# Fitting a minibinder to the loops of a Klebsiella surface protein

How do you grip a surface made of loops, where threonines, tyrosines and charged side chains lie close together? Covering it buries nonpolar area, but polar groups that lose their water need new partners. Here the target is a Klebsiella surface protein, possibly a single domain, and the binder is a helical miniprotein of 93 residues. Nothing was measured in a lab: structures and outcomes alike are computed.

Target: MVGIPENLFSGNPLVTAYGQTFRGCKNLRSVPAGLFVASINATTFTNVFAECVALEEVGAGLLNTVPATTVGYLFDGCPQLKTNVSTIFNLSSYSTIVTTTATFRGCSALTGKGLVFMGKVSNVTAHYYAFYNCTSLDDFADLPGNWITNKL

Starting binder: NLSFREILKKVLKKFGFSEIDEFAFKIEFDNFKRDIKEGIVKLENLEGVIIDVLFMVFVSMGITVNPEELAKVVKEILKGQDLEELMKSVASQ

Computed backbone of the complex, before any changes:
Amino acid sequence: MVGIPENLFSGNPLVTAYGQTFRGCKNLRSVPAGLFVASINATTFTNVFAECVALEEVGAGLLNTVPATTVGYLFDGCPQLKTNVSTIFNLSSYSTIVTTTATFRGCSALTGKGLVFMGKVSNVTAHYYAFYNCTSLDDFADLPGNWITNKL
Amino acid sequence: NLSFREILKKVLKKFGFSEIDEFAFKIEFDNFKRDIKEGIVKLENLEGVIIDVLFMVFVSMGITVNPEELAKVVKEILKGQDLEELMKSVASQ
């Protein structure tokens, strides 16, 4: 699957969990911004795009209309993802998000500022490995260690 | 020693919940198992990682829990466990 139709989920507003839906879609190159726009009851996004090894771009504000609580492993293993993290998460706050464990682990092409993302998810409790190997972030050297590796 | 599933069940019971959401559990357990097998999770930080994994399961089930209270309950249950054996058990499932 190279691309996802933007209206793929428009008929399913009752869905509460998308866990692993596109995990390992190795030919997927882009995710449209409006993919989840109708998913107003969706709270769990664990692993949704994990291991999308060819994924380069994610549409702006992907999760803006959803009450997301967990985004753990959401882009785990997406080494080609080069979208600015502040484009993907473009609101000033995502107050319902409480987990970012490994969200961008291995996203070595991801751009933008990790500290800005952290400020948007101020209620996060579980965040180990969130930015592990995100070496293209402008502020990677300034990120706290407990967002890079485990909570040692 | 308790299995990881049995630990989750005991922790859920302490917060008034009797049922495991099997989909949420499978997702978080598979991630936890992989992280152990790849050497990302080490014995010295296993307790803290278990607390985070159980927190993620609770959140996926729609359960709001005070993180400090969850940690206290998990730590008490883990006192009765051989953590090295627990780690090996998870990796072998």

Each mutant is made from, and compared with, the incumbent, the best design so far. Replaced residues are always the binder's, and the residues they contact are the target's.

## Mutant 1

We begin with p.Ile27Ser and p.Met56Glu. Ile27, in helix 2, rests on target Thr46; Met56, in helix 3, lies against Thr99 and Thr101. The pair renders the binder less potent in the prediction. Glu56 hydrogen-bonds to Thr70 and Thr101, and binder Glu28 to Thr46, but Ser27 only grazes Gln20 and Asn47. Lost packing may outweigh the new bonds.

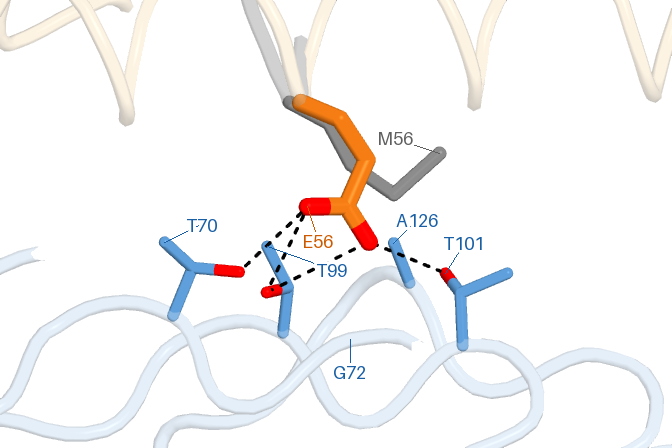
p.Met56Glu near Thr70, Thr99 and Thr101, with the old side chain gray, the new one orange and target residues blue. Dashes in these pictures mark polar contacts in a single prediction; a bond that most other predictions lack is treated as absent in the text.

## Mutant 2

p.Ile27Lys comes with p.Asn31Leu. Ile27 covers target Thr46, while Asn31 hydrogen-bonds to Asn47 and leans on Tyr73. The predicted result is a far worse binder, with no reliable placement on the target. Plausibly, lysine's charge is unwelcome here, or leucine leaves Asn47 unpartnered.

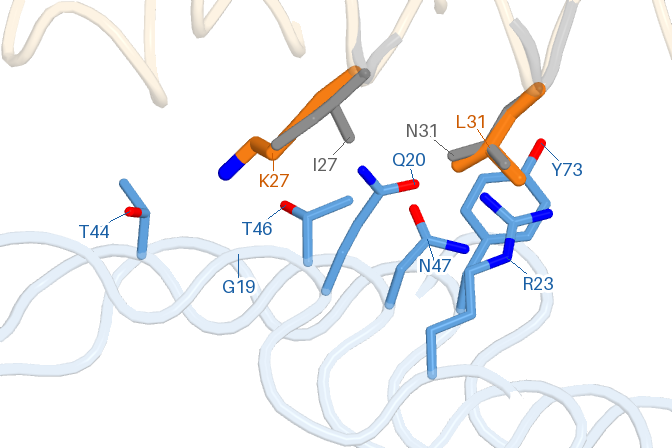
p.Ile27Lys and p.Asn31Leu laid onto the incumbent's pose, near Thr46, Asn47 and Tyr73.

## Mutant 3

Next are p.Phe23Leu, p.Glu28Lys and p.Met56Glu. Phe23 has no persistent target contact, Glu28 brushes Thr46 and Tyr73, and Met56 meets Thr99 and Thr101. If these were made, binding would probably be severely compromised. The complex is too uncertain to assign blame, though shrinking Phe23 could disturb the binder's own packing.

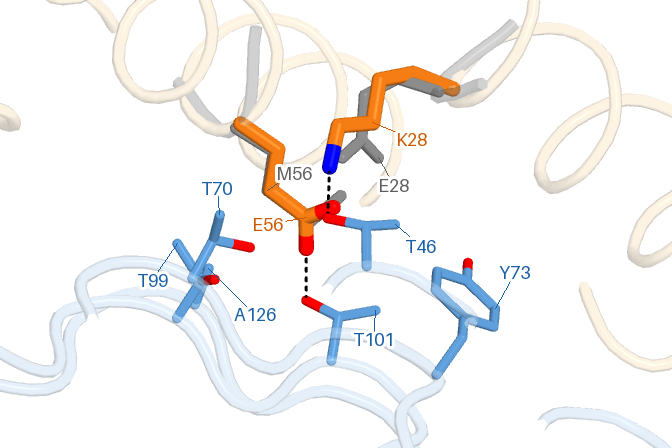
p.Met56Glu and p.Glu28Lys near Thr46, Tyr73, Thr99 and Thr101.

## Mutant 4

p.Asp35Trp is paired with p.Pro67Ser. Asp35 hydrogen-bonds to target Tyr73 and forms a salt bridge with Arg105; Pro67, in helix 4, touches Thr125. So here's the deal: this mutant is predicted to bind far worse. No convincing pose emerges. Tryptophan cannot balance the arginine's charge, which is a likely cost.

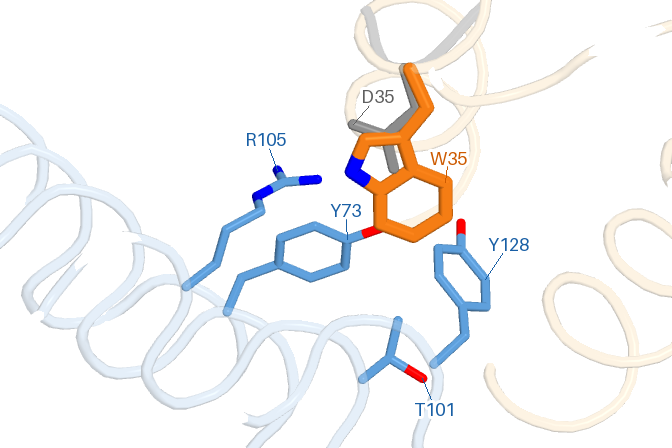
p.Asp35Trp laid onto the incumbent's pose, beside Tyr73, Arg105 and Tyr128.

## Mutant 5

p.Asp52Asn and p.Phe55Arg both alter helix 3. Asp52 sits against target Ala126 and Tyr128, and Phe55 covers Val98, Thr99 and Thr125. The replacements render the binder much less potent in the model, and its position becomes uncertain. Arginine may be a poor cover for that methyl-rich patch.

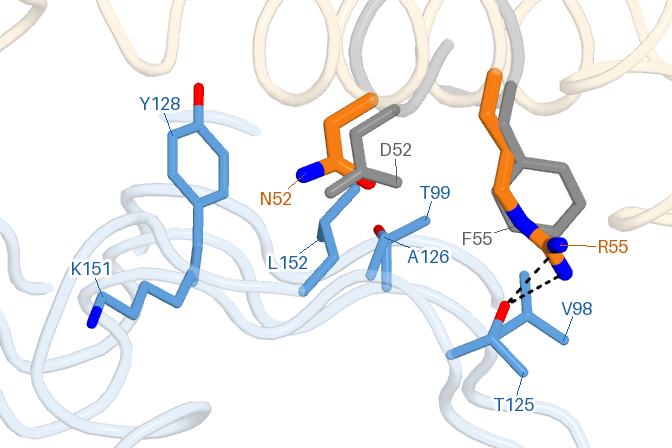
p.Asp52Asn and p.Phe55Arg near Val98, Thr99, Ala126 and Tyr128.

## Mutant 6

p.Asn45Tyr and p.Gly48Gln lie earlier in helix 3. Asn45 touches and hydrogen-bonds to target Asn150; Gly48 has no regular partner. Together they make for a better predicted binder, the new incumbent. Tyr45 lies along Asn150 and Lys151, and Gln48 reaches Leu152. Covering the target's C-terminal end apparently repays losing the hydrogen bond and binder Phe55's contact with Thr125.

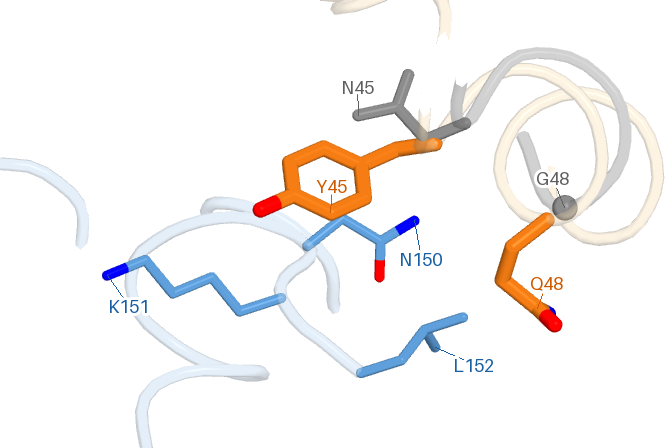
p.Asn45Tyr and p.Gly48Gln beside Asn150, Lys151 and Leu152.

## Mutant 7

Now take p.Asn31Ile with p.Gln48Glu. Asn31 engages target Asn47 and Tyr73, and Gln48 rests on Leu152. With both replacements, binding would probably be badly compromised. There is no trustworthy pose, but isoleucine cannot supply the hydrogen bond, and glutamate would bring a charge up to a leucine.

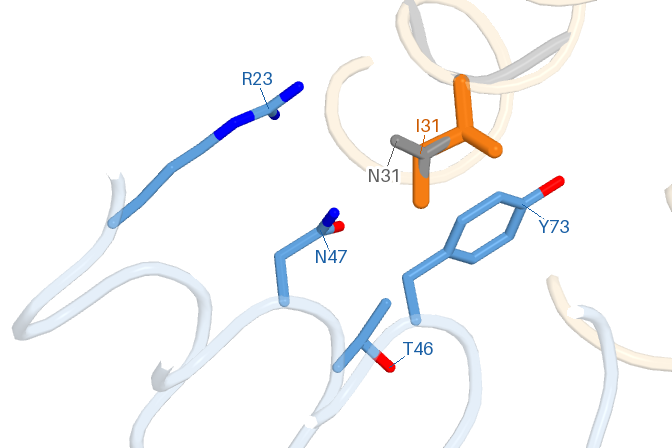
p.Asn31Ile laid onto the incumbent's pose, near Thr46, Asn47 and Tyr73.

## Mutant 8

This one combines p.Glu28Ser, p.Tyr45His and p.Asp52Ala. Glu28 skims target Thr46, Tyr45 covers Asn150 and Lys151, and Asp52 meets Ala126 and Tyr128. The mutant is expected to bind far worse, and it finds no dependable orientation. All three side chains shrink, so the interface may simply be underfilled.

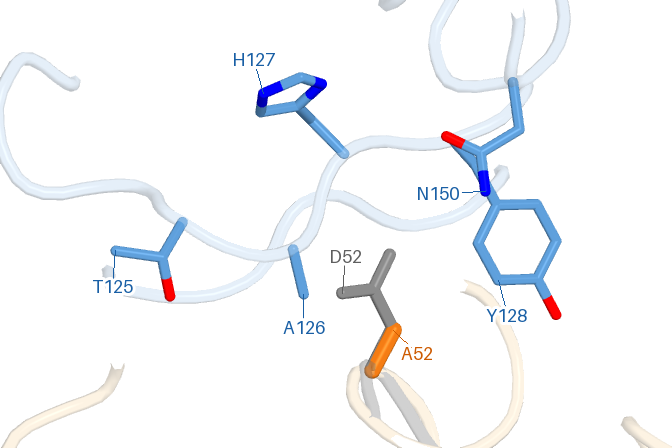
p.Asp52Ala laid onto the incumbent's pose, near Ala126, His127 and Tyr128.

## Mutant 9

p.Ile40Phe is combined with p.Val59Tyr. Ile40, in a loop, touches target Tyr129 and bonds to it through the backbone; Val59 contacts Thr69, Thr70 and Val98. The pair renders the binder more potent in the prediction and is carried forward. Phe40 packs against Arg105, Tyr129 and Tyr132 and adds a backbone hydrogen bond to Asn150, while Tyr59 retains only Val98. A ring suits arginine and tyrosine neighbours, so Phe40 is the likelier contributor, though it is not tested alone.

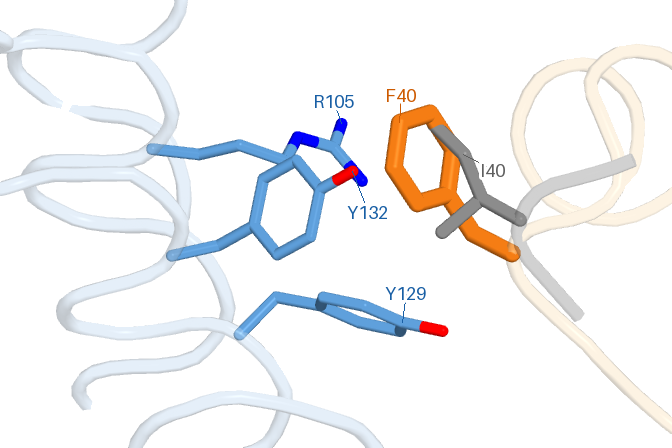
p.Ile40Phe among Arg105, Tyr129 and Tyr132.

## Mutant 10

p.Asn31Trp accompanies p.Tyr59Asn. Asn31 bonds to target Asn47 and touches Tyr73; Tyr59 rests on Val98. These make for a much worse predicted binder. Trp31 lies against Arg23, Asn47 and Tyr73, and Asn59 leaves Val98. The binder shifts, gaining some contacts but pulling its Asp35 off Tyr73. The bulky indole may force the move.

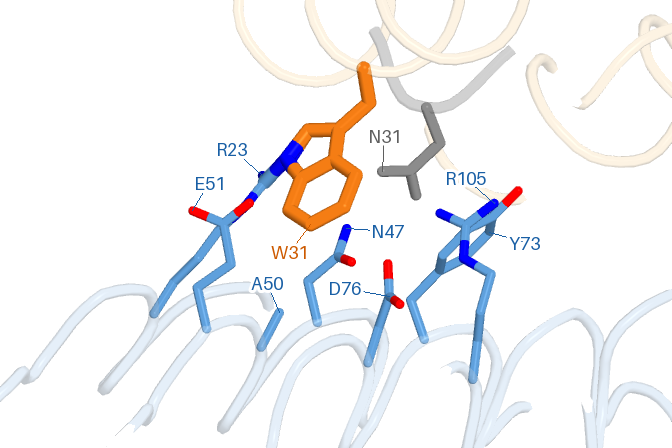
p.Asn31Trp near Arg23, Asn47 and Tyr73.

## Mutant 11

Consider p.Glu28Ile with p.Tyr59Phe. In this incumbent Glu28 hydrogen-bonds to target Thr46, and Tyr59 contacts Val98. If both were made, binding would probably suffer greatly. Ile28 finds no lasting partner, while Phe59 covers Thr69, Thr70 and Val98. Binder Met56 loses Thr101 and Pro67 loses Thr125, so helices 3 and 4 may sit less well.

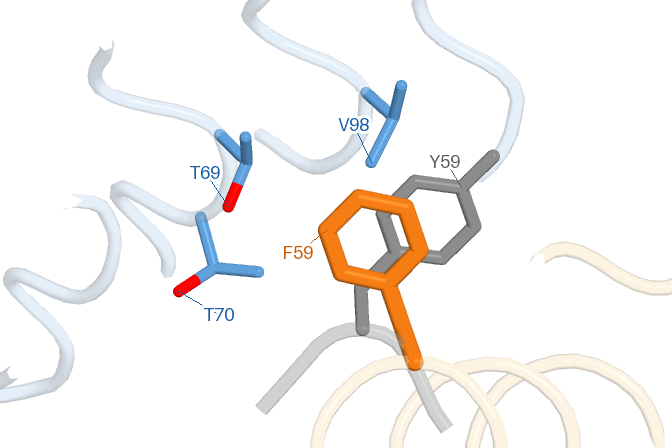
p.Tyr59Phe beside Thr69, Thr70 and Val98.

## Mutant 12

p.Met56Lys now joins p.Tyr59Phe. Met56 lies on target Thr99 and Thr101, and Tyr59 on Val98. Here's the deal: predicted binding is far worse. Lys56 keeps Thr99 and hydrogen-bonds to Thr101, and Phe59 again covers Thr69, Thr70 and Val98. These contacts do not explain the drop. Phe59 is shared with mutant 11, hinting that tyrosine's hydroxyl matters.

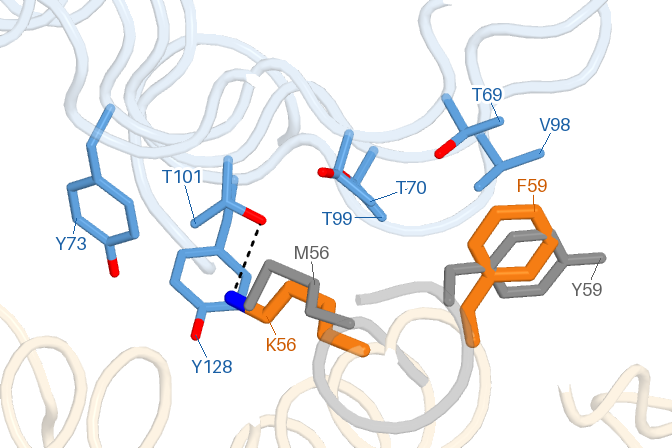
p.Met56Lys and p.Tyr59Phe near Thr69, Thr70, Val98, Thr99 and Thr101.

## Mutant 13

Here we have p.Glu28Gly, p.Met56Glu and p.Leu70Phe. Glu28 bonds to target Thr46, Met56 touches Thr99 and Thr101, and Leu70 has no stable target contact. The trio renders the binder more potent in the model and becomes the incumbent. Gly28 and Phe70 stay off the target, but Glu56 hydrogen-bonds to Thr46, Thr99 and the Gly72 backbone. It may take over Thr46 from Glu28. Since Glu56 also appears in the poorer mutants 1 and 3, any benefit seems to depend on context.

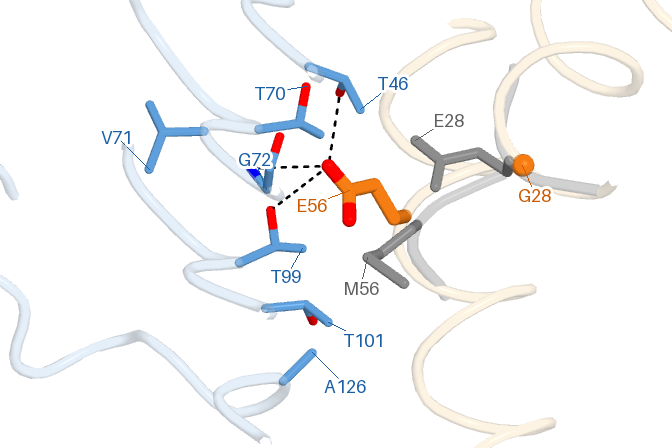
p.Met56Glu and p.Glu28Gly near Thr46, Thr70, Gly72 and Thr99.

## Mutant 14

p.Leu46Asn and p.Ile50Thr replace helix 3 residues that make no consistent target contact. They make for a far worse predicted binder. The new side chains also stay clear of the target, though binder Tyr59 loses a contact with Thr69. I suspect the polar replacements loosen the binder's core.

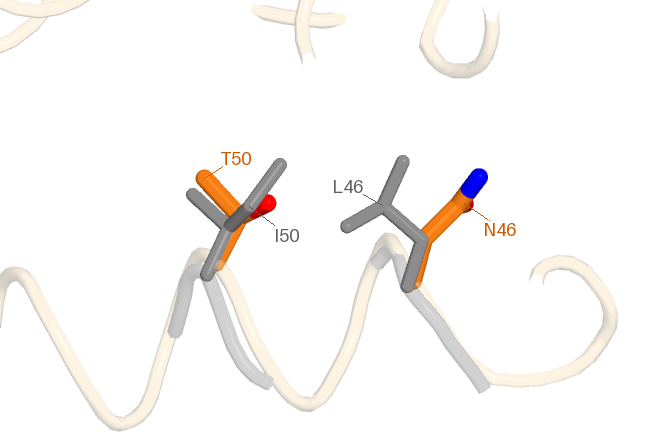
p.Leu46Asn and p.Ile50Thr, with no target residue close enough to draw.

## Mutant 15

p.Asn31Leu is tried with p.Val41Asn. Asn31 engages target Asn47 and Tyr73, and Val41, in the loop, just brushes Asn150. With these, binding would probably be heavily compromised. Leu31 touches Thr46, Asn47 and Tyr73 without hydrogen bonding, and Asn41 is disengaged. Binder Asp30 picks up Arg23 and Asn47, but Ile27 loses Thr46, Asp35 its bond to Tyr128, and Phe40 its backbone bond to Tyr129. The disruption seems to spread along helix 2 and the loop.

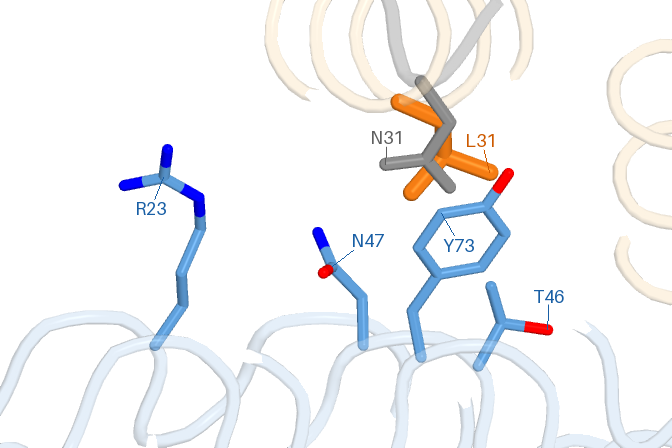
p.Asn31Leu near Thr46, Asn47 and Tyr73.

## What this target wants

The best design is mutant 13, predicted to bind far better than the start, with a confidently modelled interface. It carries p.Glu28Gly, p.Ile40Phe, p.Asn45Tyr, p.Gly48Gln, p.Met56Glu, p.Val59Tyr and p.Leu70Phe.

Final binder: NLSFREILKKVLKKFGFSEIDEFAFKIGFDNFKRDIKEGFVKLEYLEQVIIDVLFEVFYSMGITVNPEEFAKVVKEILKGQDLEELMKSVASQ

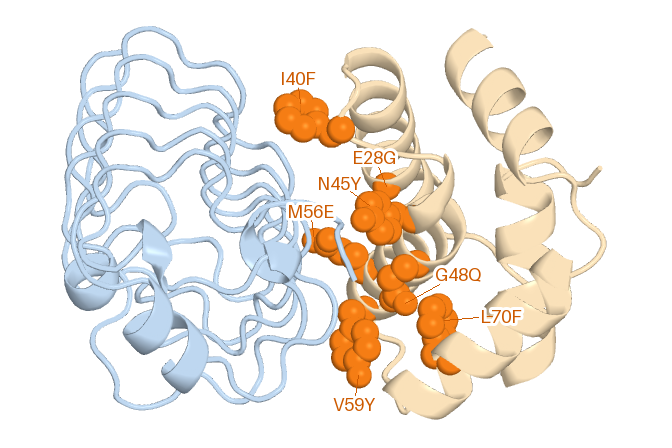
The final complex, target pale blue and binder pale orange, with side chains that differ from the start as orange spheres.

Every mutant changes several positions, so individual preferences are inferences. On helix 2, the predictions favor nonpolar Ile27 over target Thr46, a small amide at 31 for Asn47, and a carboxylate at 35 for Tyr73, Tyr128 and Arg105. Binder Arg34, never varied, pairs with target Asp76.

Further along, they favor aromatic rings: Phe40 among target Arg105, Tyr129 and Tyr132, Tyr45 along the C-terminal residues, and Phe55 and Tyr59 over Val98. Neutral Gln48 covers target Leu152, Asp52 stays against Ala126 and Tyr128, and Glu56 suits the threonine hydroxyls, at least alongside Gly28 and Phe70.

They argue against hydrophobic replacements at binder positions 31 and 35, positive charge at 27, 55 or 56, phenylalanine or asparagine at 59, and polar residues at 46 and 50, which probably support the fold.